# Reading a minibinder interface, replacement by replacement

The target is a histidine triad (HIT) related protein.

Target sequence: MVLDSSCVFCNEIITKRNAAIVAENDMVISFMDNAPVEPGHILVIPKEHFENIFDIDSRYYIEVQLMAKRVAKAVMKAMGADGINIGQNNGWCANQRVMHFHVHVIPRWCDKPFKWGRLNVSFDDLSETARKIAKVYNEMEKNGDFE

Starting binder: GNLQWPQQAVLQMKEEQAKQALRHYKQKAAYIEENYDPEGEDAERKRVDYKYALEMIALIKKRLAKLKKEKQ

Here is the predicted structure of the unmutated complex.
Amino acid sequence: MVLDSSCVFCNEIITKRNAAIVAENDMVISFMDNAPVEPGHILVIPKEHFENIFDIDSRYYIEVQLMAKRVAKAVMKAMGADGINIGQNNGWCANQRVMHFHVHVIPRWCDKPFKWGRLNVSFDDLSETARKIAKVYNEMEKNGDFE
Amino acid sequence: GNLQWPQQAVLQMKEEQAKQALRHYKQKAAYIEENYDPEGEDAERKRVDYKYALEMIALIKKRLAKLKKEKQ
């Protein structure tokens, strides 16, 4: 397992698990963004350190995308969202600010006006939201609903 | 306060990364100052981005000061 001691995701998410975790497997972990764009904003990362799309191992890249797809379905259902934005930034000039490959999964609602900025939420609120999404994720996995 | 993940990343930056980030946010703040139109379609986005850039500049300067002390 290759980690980088100067990487906040390696240290806080993968090693310390100081996050509101939603779903994970041997290669990938998903957790709540701690300053979400919308309620239910999730990040999906590989459990090894890769900085961007140019250096991520293809097997990890595939698993991240598959988890993002599963999480998108779970968050859509759990949050009653009308749509999902999936995004990924590669490099500082493309607005990447944590240099560990990560995919954003952001739920959207048709009746919400678009607004700029990030939400200020407590860890307890993030944990409650993560538990709600994780419950739906686990039910969908058990029922074969990700096929 | 509860730091956003990019803000927490600053606390662990190496010196060269922090200097690059500082240049970036200083340039972004200067661009917004020069091009801000309160009646523009992007005024709210620029206000949010400007406030965030100033917060990042302050945080990065603290990180660079800490790294300078550790070299002594």
């Amino acid at each position: 397992m290759v980690l980088d001691s100067s990487c906040v995701f390696c240290n806080e998410i993968i090693t310390k698990r100081n996050a509101a975790i939603v779903a994970e497997n041997d290669m990938v972990i998903s957790f709540m963004d701690n300053a979400p764009v919308e309620p239910g904003h999730i990040l999906v990362i590989p459990k090894e350190h890769f900085e961007n799309i140019f250096d991520i191992d293809s097997r990890y890249y595939i698993e991240v995308q598959l988890m993002a797809k599963r999480v998108a379905k779970a968050v859509m259902k759990a949050m009653g969202a009308d749509g999902i934005n999936i995004g990924q930034n590669n490099g500082w000039c493309a607005n990447q600010r944590v240099m560990h490959f990560h995919v954003h999964v952001i739920p959207r609602w048709c009746d919400k006006p678009f607004k700029w900025g990030r939400l200020n939420v407590s860890f307890d609120d993030l944990s409650e939201t993560a538990r709600k999404i994780a419950k739906v994720y686990n039910e969908m996995e058990k029922n074969g609903d990700f096929e | 306060g509860n730091l956003q993940w990019p803000q927490q990343a600053v606390l662990q930056m190496k010196e060269e990364q922090a200097k690059q980030a500082l240049r970036h946010y200083k340039q972004k703040a200067a661009y917004i100052e020069e091009n801000y139109d309160p009646e523009g379609e992007d005024a709210e986005r620029k206000r949010v981005d400007y406030k965030y850039a100033l917060e990042m500049i302050a945080l990065i300067k603290k990180r660079l000061a800490k790294l300078k002390k550790e070299k002594q």

All structures and binding outcomes here come from computer models rather than measurements.

## 1. Gln12Tyr

Q: What does Gln12Tyr do in the binder's first helix?

A: It is predicted to strengthen binding and enters the running best. Glutamine only hydrogen-bonds to target Asn11. Tyrosine lies against target Ser6, Cys7, Val8, Asn11 and Glu12 and hydrogen-bonds to Glu12. A broad ring with a polar tip seems to suit this partly greasy, partly polar surface.

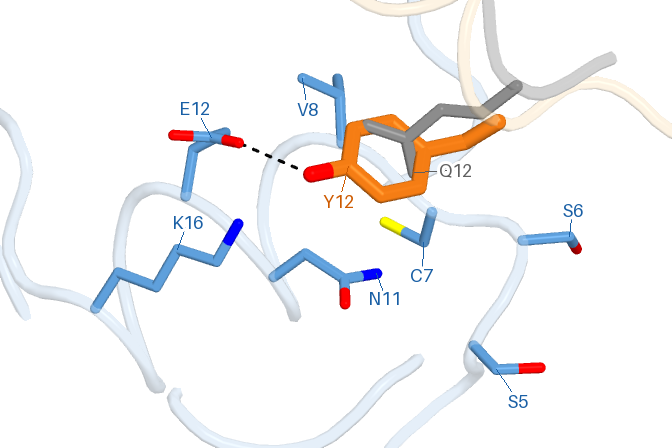
Gln12Tyr near target Val8, Asn11 and Glu12, with the old side chain gray, the new one orange and target residues blue. Only one of the repeated predictions is pictured each time, with dashes for its possible hydrogen bonds; the description keeps to bonds found in a majority of the models.

## 2. Leu3Ile and Arg45Pro

Q: How does the binder fare with Leu3Ile in its opening loop and Arg45Pro in its third helix?

A: It comes out far behind in the prediction, and neither replacement stays. Previously, Leu3 makes a backbone hydrogen bond to target Asn34 and Arg45 rests on target Trp116; afterwards, the binder cannot be placed reliably. Proline may disrupt the helix, though this pair cannot separate the two effects.

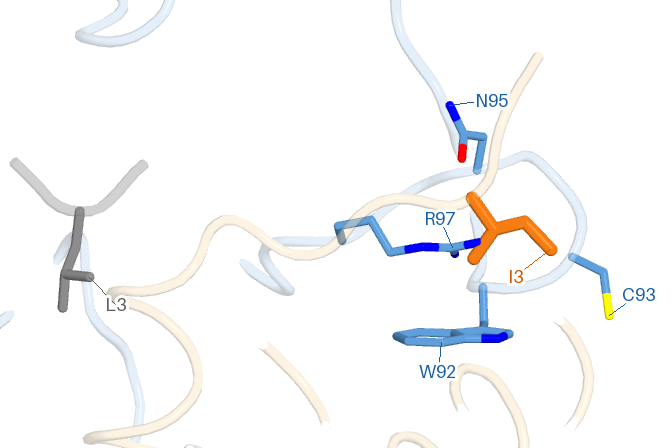
Leu3Ile, superimposed on the earlier design's pose, with target Trp92, Cys93, Asn95 and Arg97.

## 3. Arg45Gln

Q: What about Arg45Gln alone in the third helix?

A: Predicted binding is about the same, so arginine stays. Glutamine makes no lasting contact with the target, which suggests that arginine's contact with target Trp116 contributes little.

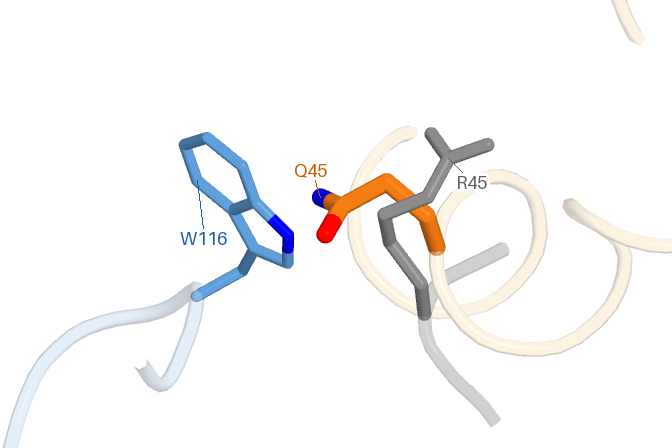
Arg45Gln beside target Trp116.

## 4. Leu3Pro

Q: What follows from Leu3Pro in the opening loop?

A: The candidate roughly ties in silico and is set aside. Proline keeps the backbone hydrogen bond to target Asn34, which needs no particular side chain. New contacts elsewhere, including hydrogen bonds from binder Gly1 to target Asn120 and binder Tyr12 to target Lys16, bring no clear advantage.

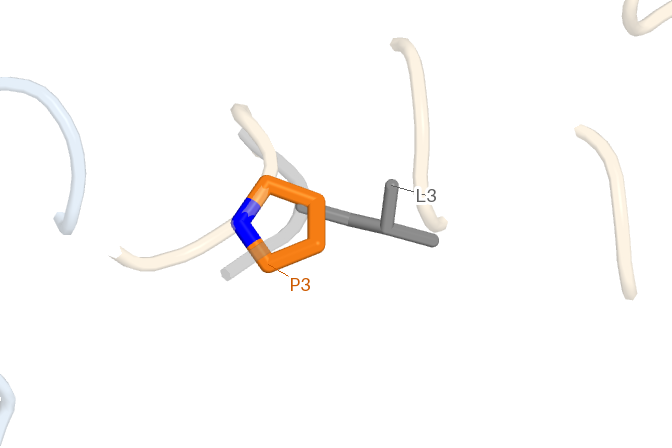
Leu3Pro, with no target residue near enough to draw.

## 5. Gln17Tyr

Q: Does Gln17Tyr, in the second helix, change the prediction?

A: Hardly, and the running best stands. Glutamine just grazes target Ser6, whereas tyrosine settles against target Trp92 and Met99. The contacts do not explain why this extra packing earns nothing.

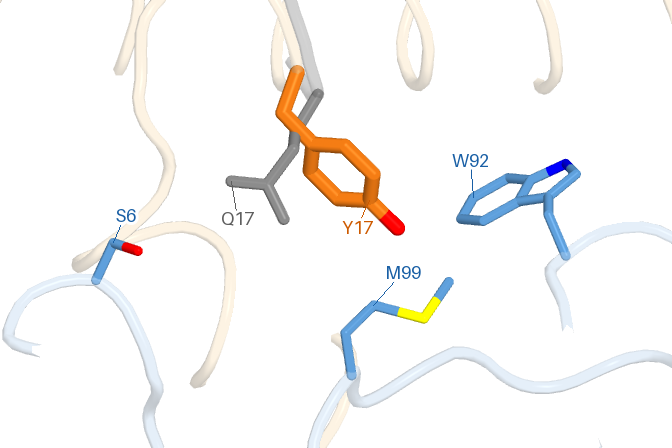
Gln17Tyr with target Ser6, Trp92 and Met99.

## 6. Gln8Met

Q: How does Gln8Met perform in the first helix?

A: It outperforms the running best in silico and is kept. Glutamine touches target Val8, while methionine reaches both Val8 and Glu12, perhaps covering them better with its flexible, nonpolar chain. Hydrogen bonds also appear from binder Tyr12 to target Lys16 and binder Gln17 to target Ser6, although Tyr12 leaves target Cys7.

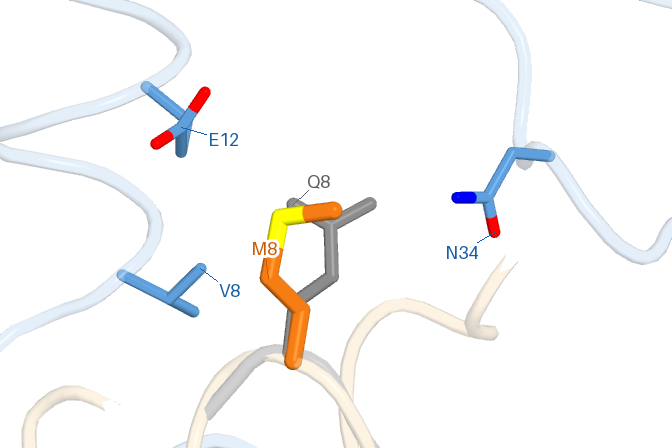
Gln8Met with target Val8, Glu12 and Asn34.

## 7. Tyr12His

Q: What happens when Tyr12His exchanges one ring for another in the first helix?

A: The candidate is predicted to bind far more weakly, so tyrosine remains. Histidine still meets target Ser6, Val8 and Asn11, but loses the packing against Glu12 and the hydrogen bonds to Glu12 and Lys16. It is probably too short to reach those charged partners.

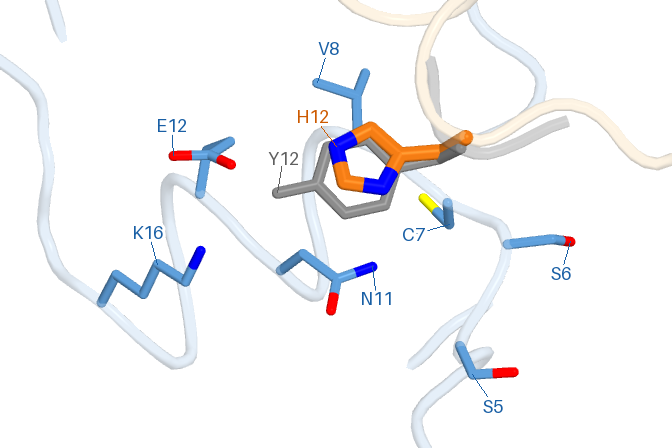
Tyr12His with target Ser6, Val8, Asn11, Glu12 and Lys16.

## 8. Gln4Ser

Q: Where does Gln4Ser, in the opening loop, leave the design?

A: It comes out ahead in the prediction, and serine is carried forward. Glutamine leans on target Ala35; serine only brushes Asn34 and Ala35. Next door, binder Trp5 gains contact with target Ala19 and a hydrogen bond to the backbone of target Met32, while binder Met8 loses target Val8. A smaller neighbour may let the tryptophan seat itself better.

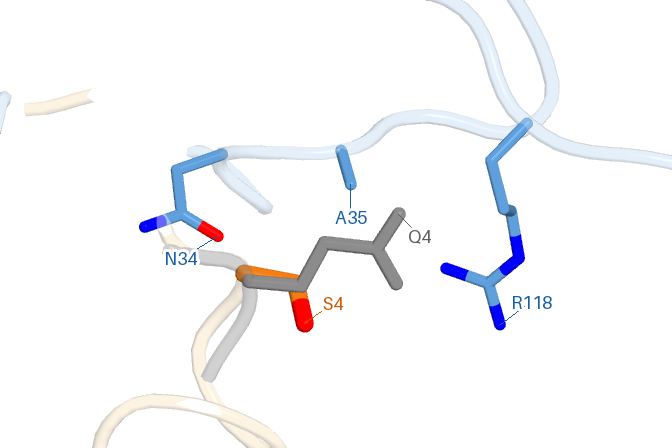
Gln4Ser with target Asn34, Ala35 and Arg118.

## 9. Ala9Phe

Q: What is the effect of Ala9Phe in the first helix?

A: It is predicted to weaken binding and is dropped. Alanine touches only target Val8; phenylalanine adds Arg97, Val98 and Met99. Among other shifts, binder Gln17 loses its hydrogen bond to target Ser6, and binder Tyr25 comes off target Arg97. The bulky ring may make its contacts by displacing the second helix.

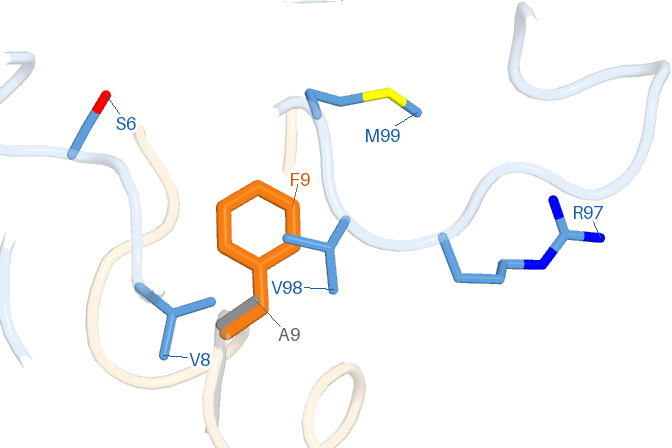
Ala9Phe with target Val8, Arg97, Val98 and Met99.

## 10. Tyr25Phe

Q: Tyr25Phe removes a hydroxyl from the second helix. With what result?

A: This candidate is predicted to bind more tightly and becomes the running best. Either ring sits against target Trp92 and Arg97, and binder Met13 now joins in at Trp92. The ring seems to be what matters, and the hydroxyl may be costly to bury.

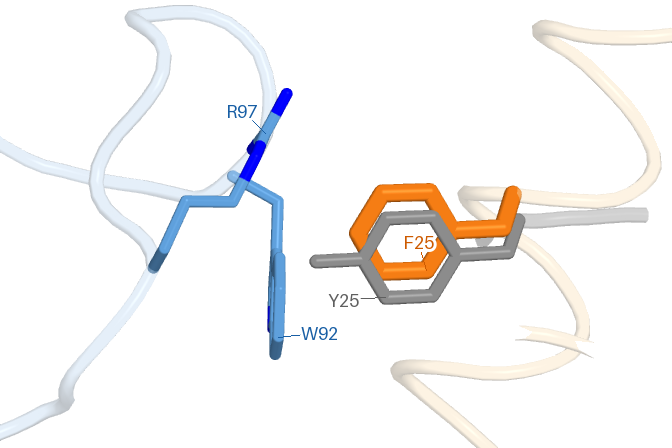
Tyr25Phe with target Trp92 and Arg97.

## 11. Tyr12Arg

Q: How does Tyr12Arg, which puts a positive charge on the first helix, compare?

A: It underperforms in silico, and tyrosine is retained. Arginine forms a salt bridge with target Glu12, hydrogen-bonds to the Ser5 backbone and still touches Ser6, Val8 and Asn11. However, it sits near positively charged target Lys16, formerly tyrosine's hydrogen-bond partner, and binder Lys14 and Gln17 lose target Ser6. Repulsion and reduced packing plausibly outweigh the bridge.

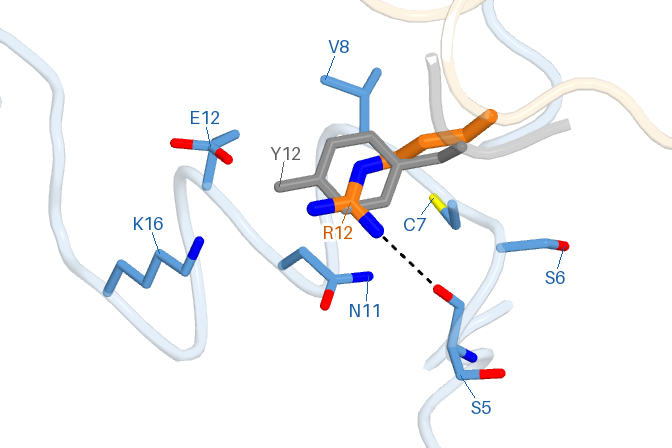
Tyr12Arg with target Ser5, Glu12 and Lys16.

## 12. Gln17Arg and Tyr52Glu

Q: What comes of pairing Gln17Arg in the second helix with Tyr52Glu in the third?

A: The pair is predicted to strengthen binding, and both are kept. Binder position 17 trades a hydrogen bond to target Ser6 for a salt bridge with target Glu51 and packing against Met99. Position 52 goes from resting on target Arg97 to forming a salt bridge with it. Matching charges probably helps, but neither replacement can be credited alone.

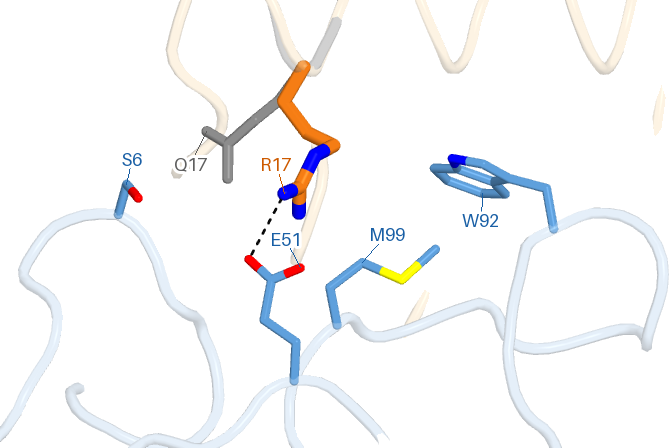
Gln17Arg with target Ser6, Glu51 and Met99.

## 13. Tyr12Val and Lys14Gln

Q: How do Tyr12Val in the first helix and Lys14Gln in the following loop fare together?

A: They fall far behind in the prediction and are discarded. Valine keeps only target Ser6 and Val8, giving up tyrosine's other packing and its hydrogen bonds to Glu12 and Lys16. Binder position 14 touches target Ser6 either way, so valine is the likelier cause, though it is not tested alone.

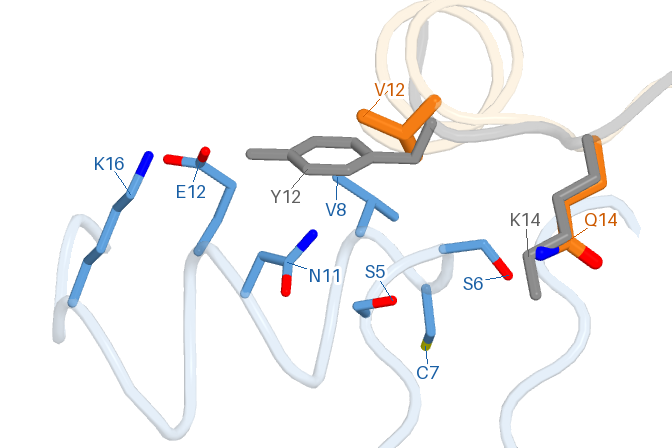
Tyr12Val and Lys14Gln with target Ser6, Val8, Glu12 and Lys16.

## 14. Met8Glu and Gln20Ile

Q: What about Met8Glu in the first helix with Gln20Ile in the second?

A: Weaker binding is predicted, so the running best is unchanged. Binder Glu8 keeps target Val8 but brings negative charge close to target Glu12, where methionine packed. Ile20 only skims target Trp92, which glutamine both pressed against and hydrogen-bonded to. Binder Tyr12 also loses its bond to target Lys16. Either replacement could be responsible.

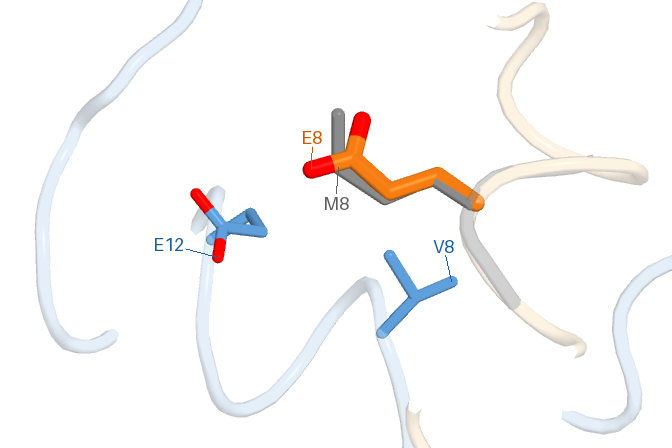
Met8Glu with target Val8 and Glu12.

## 15. Arg17His and Ala21Trp

Q: What do Arg17His and Ala21Trp, both in the second helix, do?

A: They underperform in silico, and neither is adopted. Histidine loses the salt bridge to target Glu51 and scarcely reaches Met99. Tryptophan extends alanine's contact with target Trp92 to Arg97 and Met99, but binder Met13 and His24 lose target Trp92 and Cys93, respectively. The missing bridge, crowding or both may account for this.

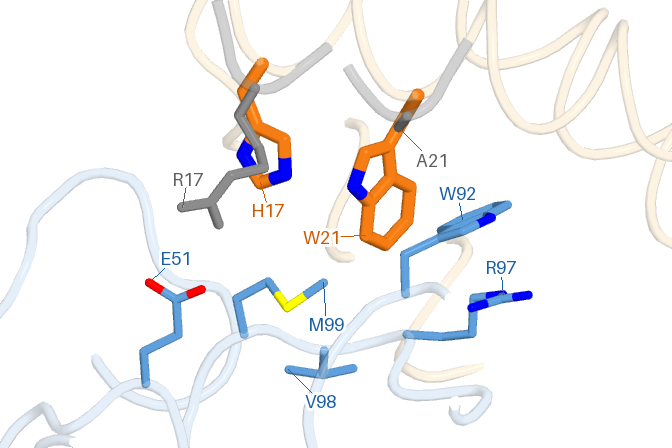
Ala21Trp and Arg17His with target Glu51, Trp92, Arg97 and Met99.

## 16. Leu3Lys

Q: How does Leu3Lys, a new charge in the opening loop, compare?

A: It is about level in the prediction, so leucine stays. Both residues make the backbone hydrogen bond to target Asn34. As with proline, the position seems to act through its main chain.

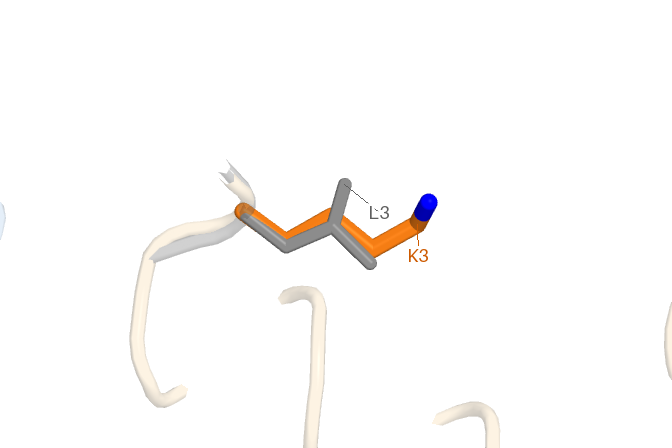
Leu3Lys, with no target residue within drawing range.

## 17. Lys28Asp and Glu52Thr

Q: What results from Lys28Asp in the second helix plus Glu52Thr in the third?

A: The candidate is predicted to bind much more weakly and is not kept. Aspartate replaces lysine's like-charge encounter with target Arg97 with a salt bridge, but gives up a hydrogen bond to target Asn95. Threonine loses position 52's bridge to Arg97. Binder Met13, His24 and Val48 also part from target Trp92, Cys93 and Trp116, respectively. Moving the bridge may shift the binder, though the replacements' separate effects are unknown.

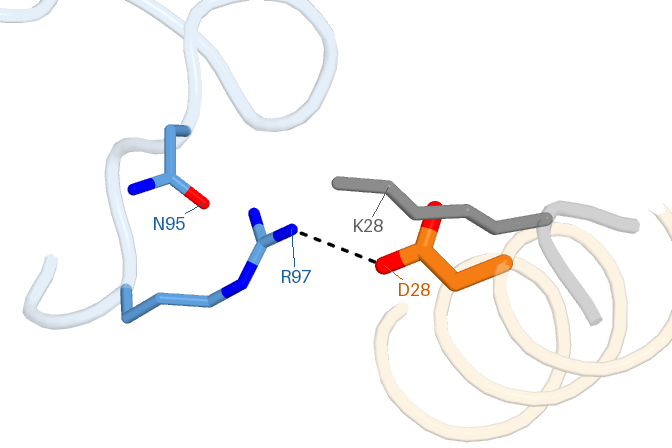
Lys28Asp with target Asn95 and Arg97.

## What the predictions favor

Candidate 12 is the overall best and is predicted to bind far more tightly than the start, with a confidently modelled interface. It carries Gln4Ser, Gln8Met, Gln12Tyr, Gln17Arg, Tyr25Phe and Tyr52Glu.

Final binder: GNLSWPQMAVLYMKEERAKQALRHFKQKAAYIEENYDPEGEDAERKRVDYKEALEMIALIKKRLAKLKKEKQ

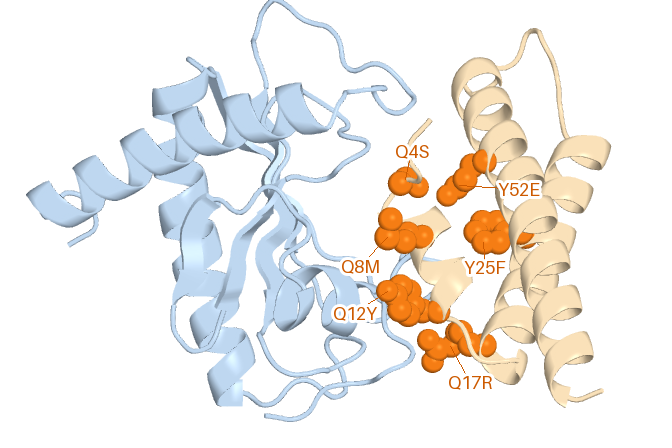
The final complex, with the target pale blue, the binder pale orange and side chains that differ from the start as orange spheres.

Around target Val8, Glu12 and Lys16, the predictions favor a flexible nonpolar residue at binder position 8 and tyrosine at 12, which combines packing with hydrogen bonding. A small residue at 4 is preferred beside binder Trp5, which is never varied but lies against target Phe9, Ile13 and Phe31.

Around target Trp92, they favor phenylalanine at binder position 25. Binder Arg17 and Glu52 are favored as a pair, opposite target Glu51 and Arg97. Positions 3 and 45 tolerate some replacements without gain.

The predictions argue against a shorter or positively charged residue at 12 and a bulky ring at 9. Less certainly, because the evidence comes from paired replacements, they discourage negative charge at 8, isoleucine at 20, bulk at 21, proline in the third helix and giving up the salt bridge at either 17 or 52.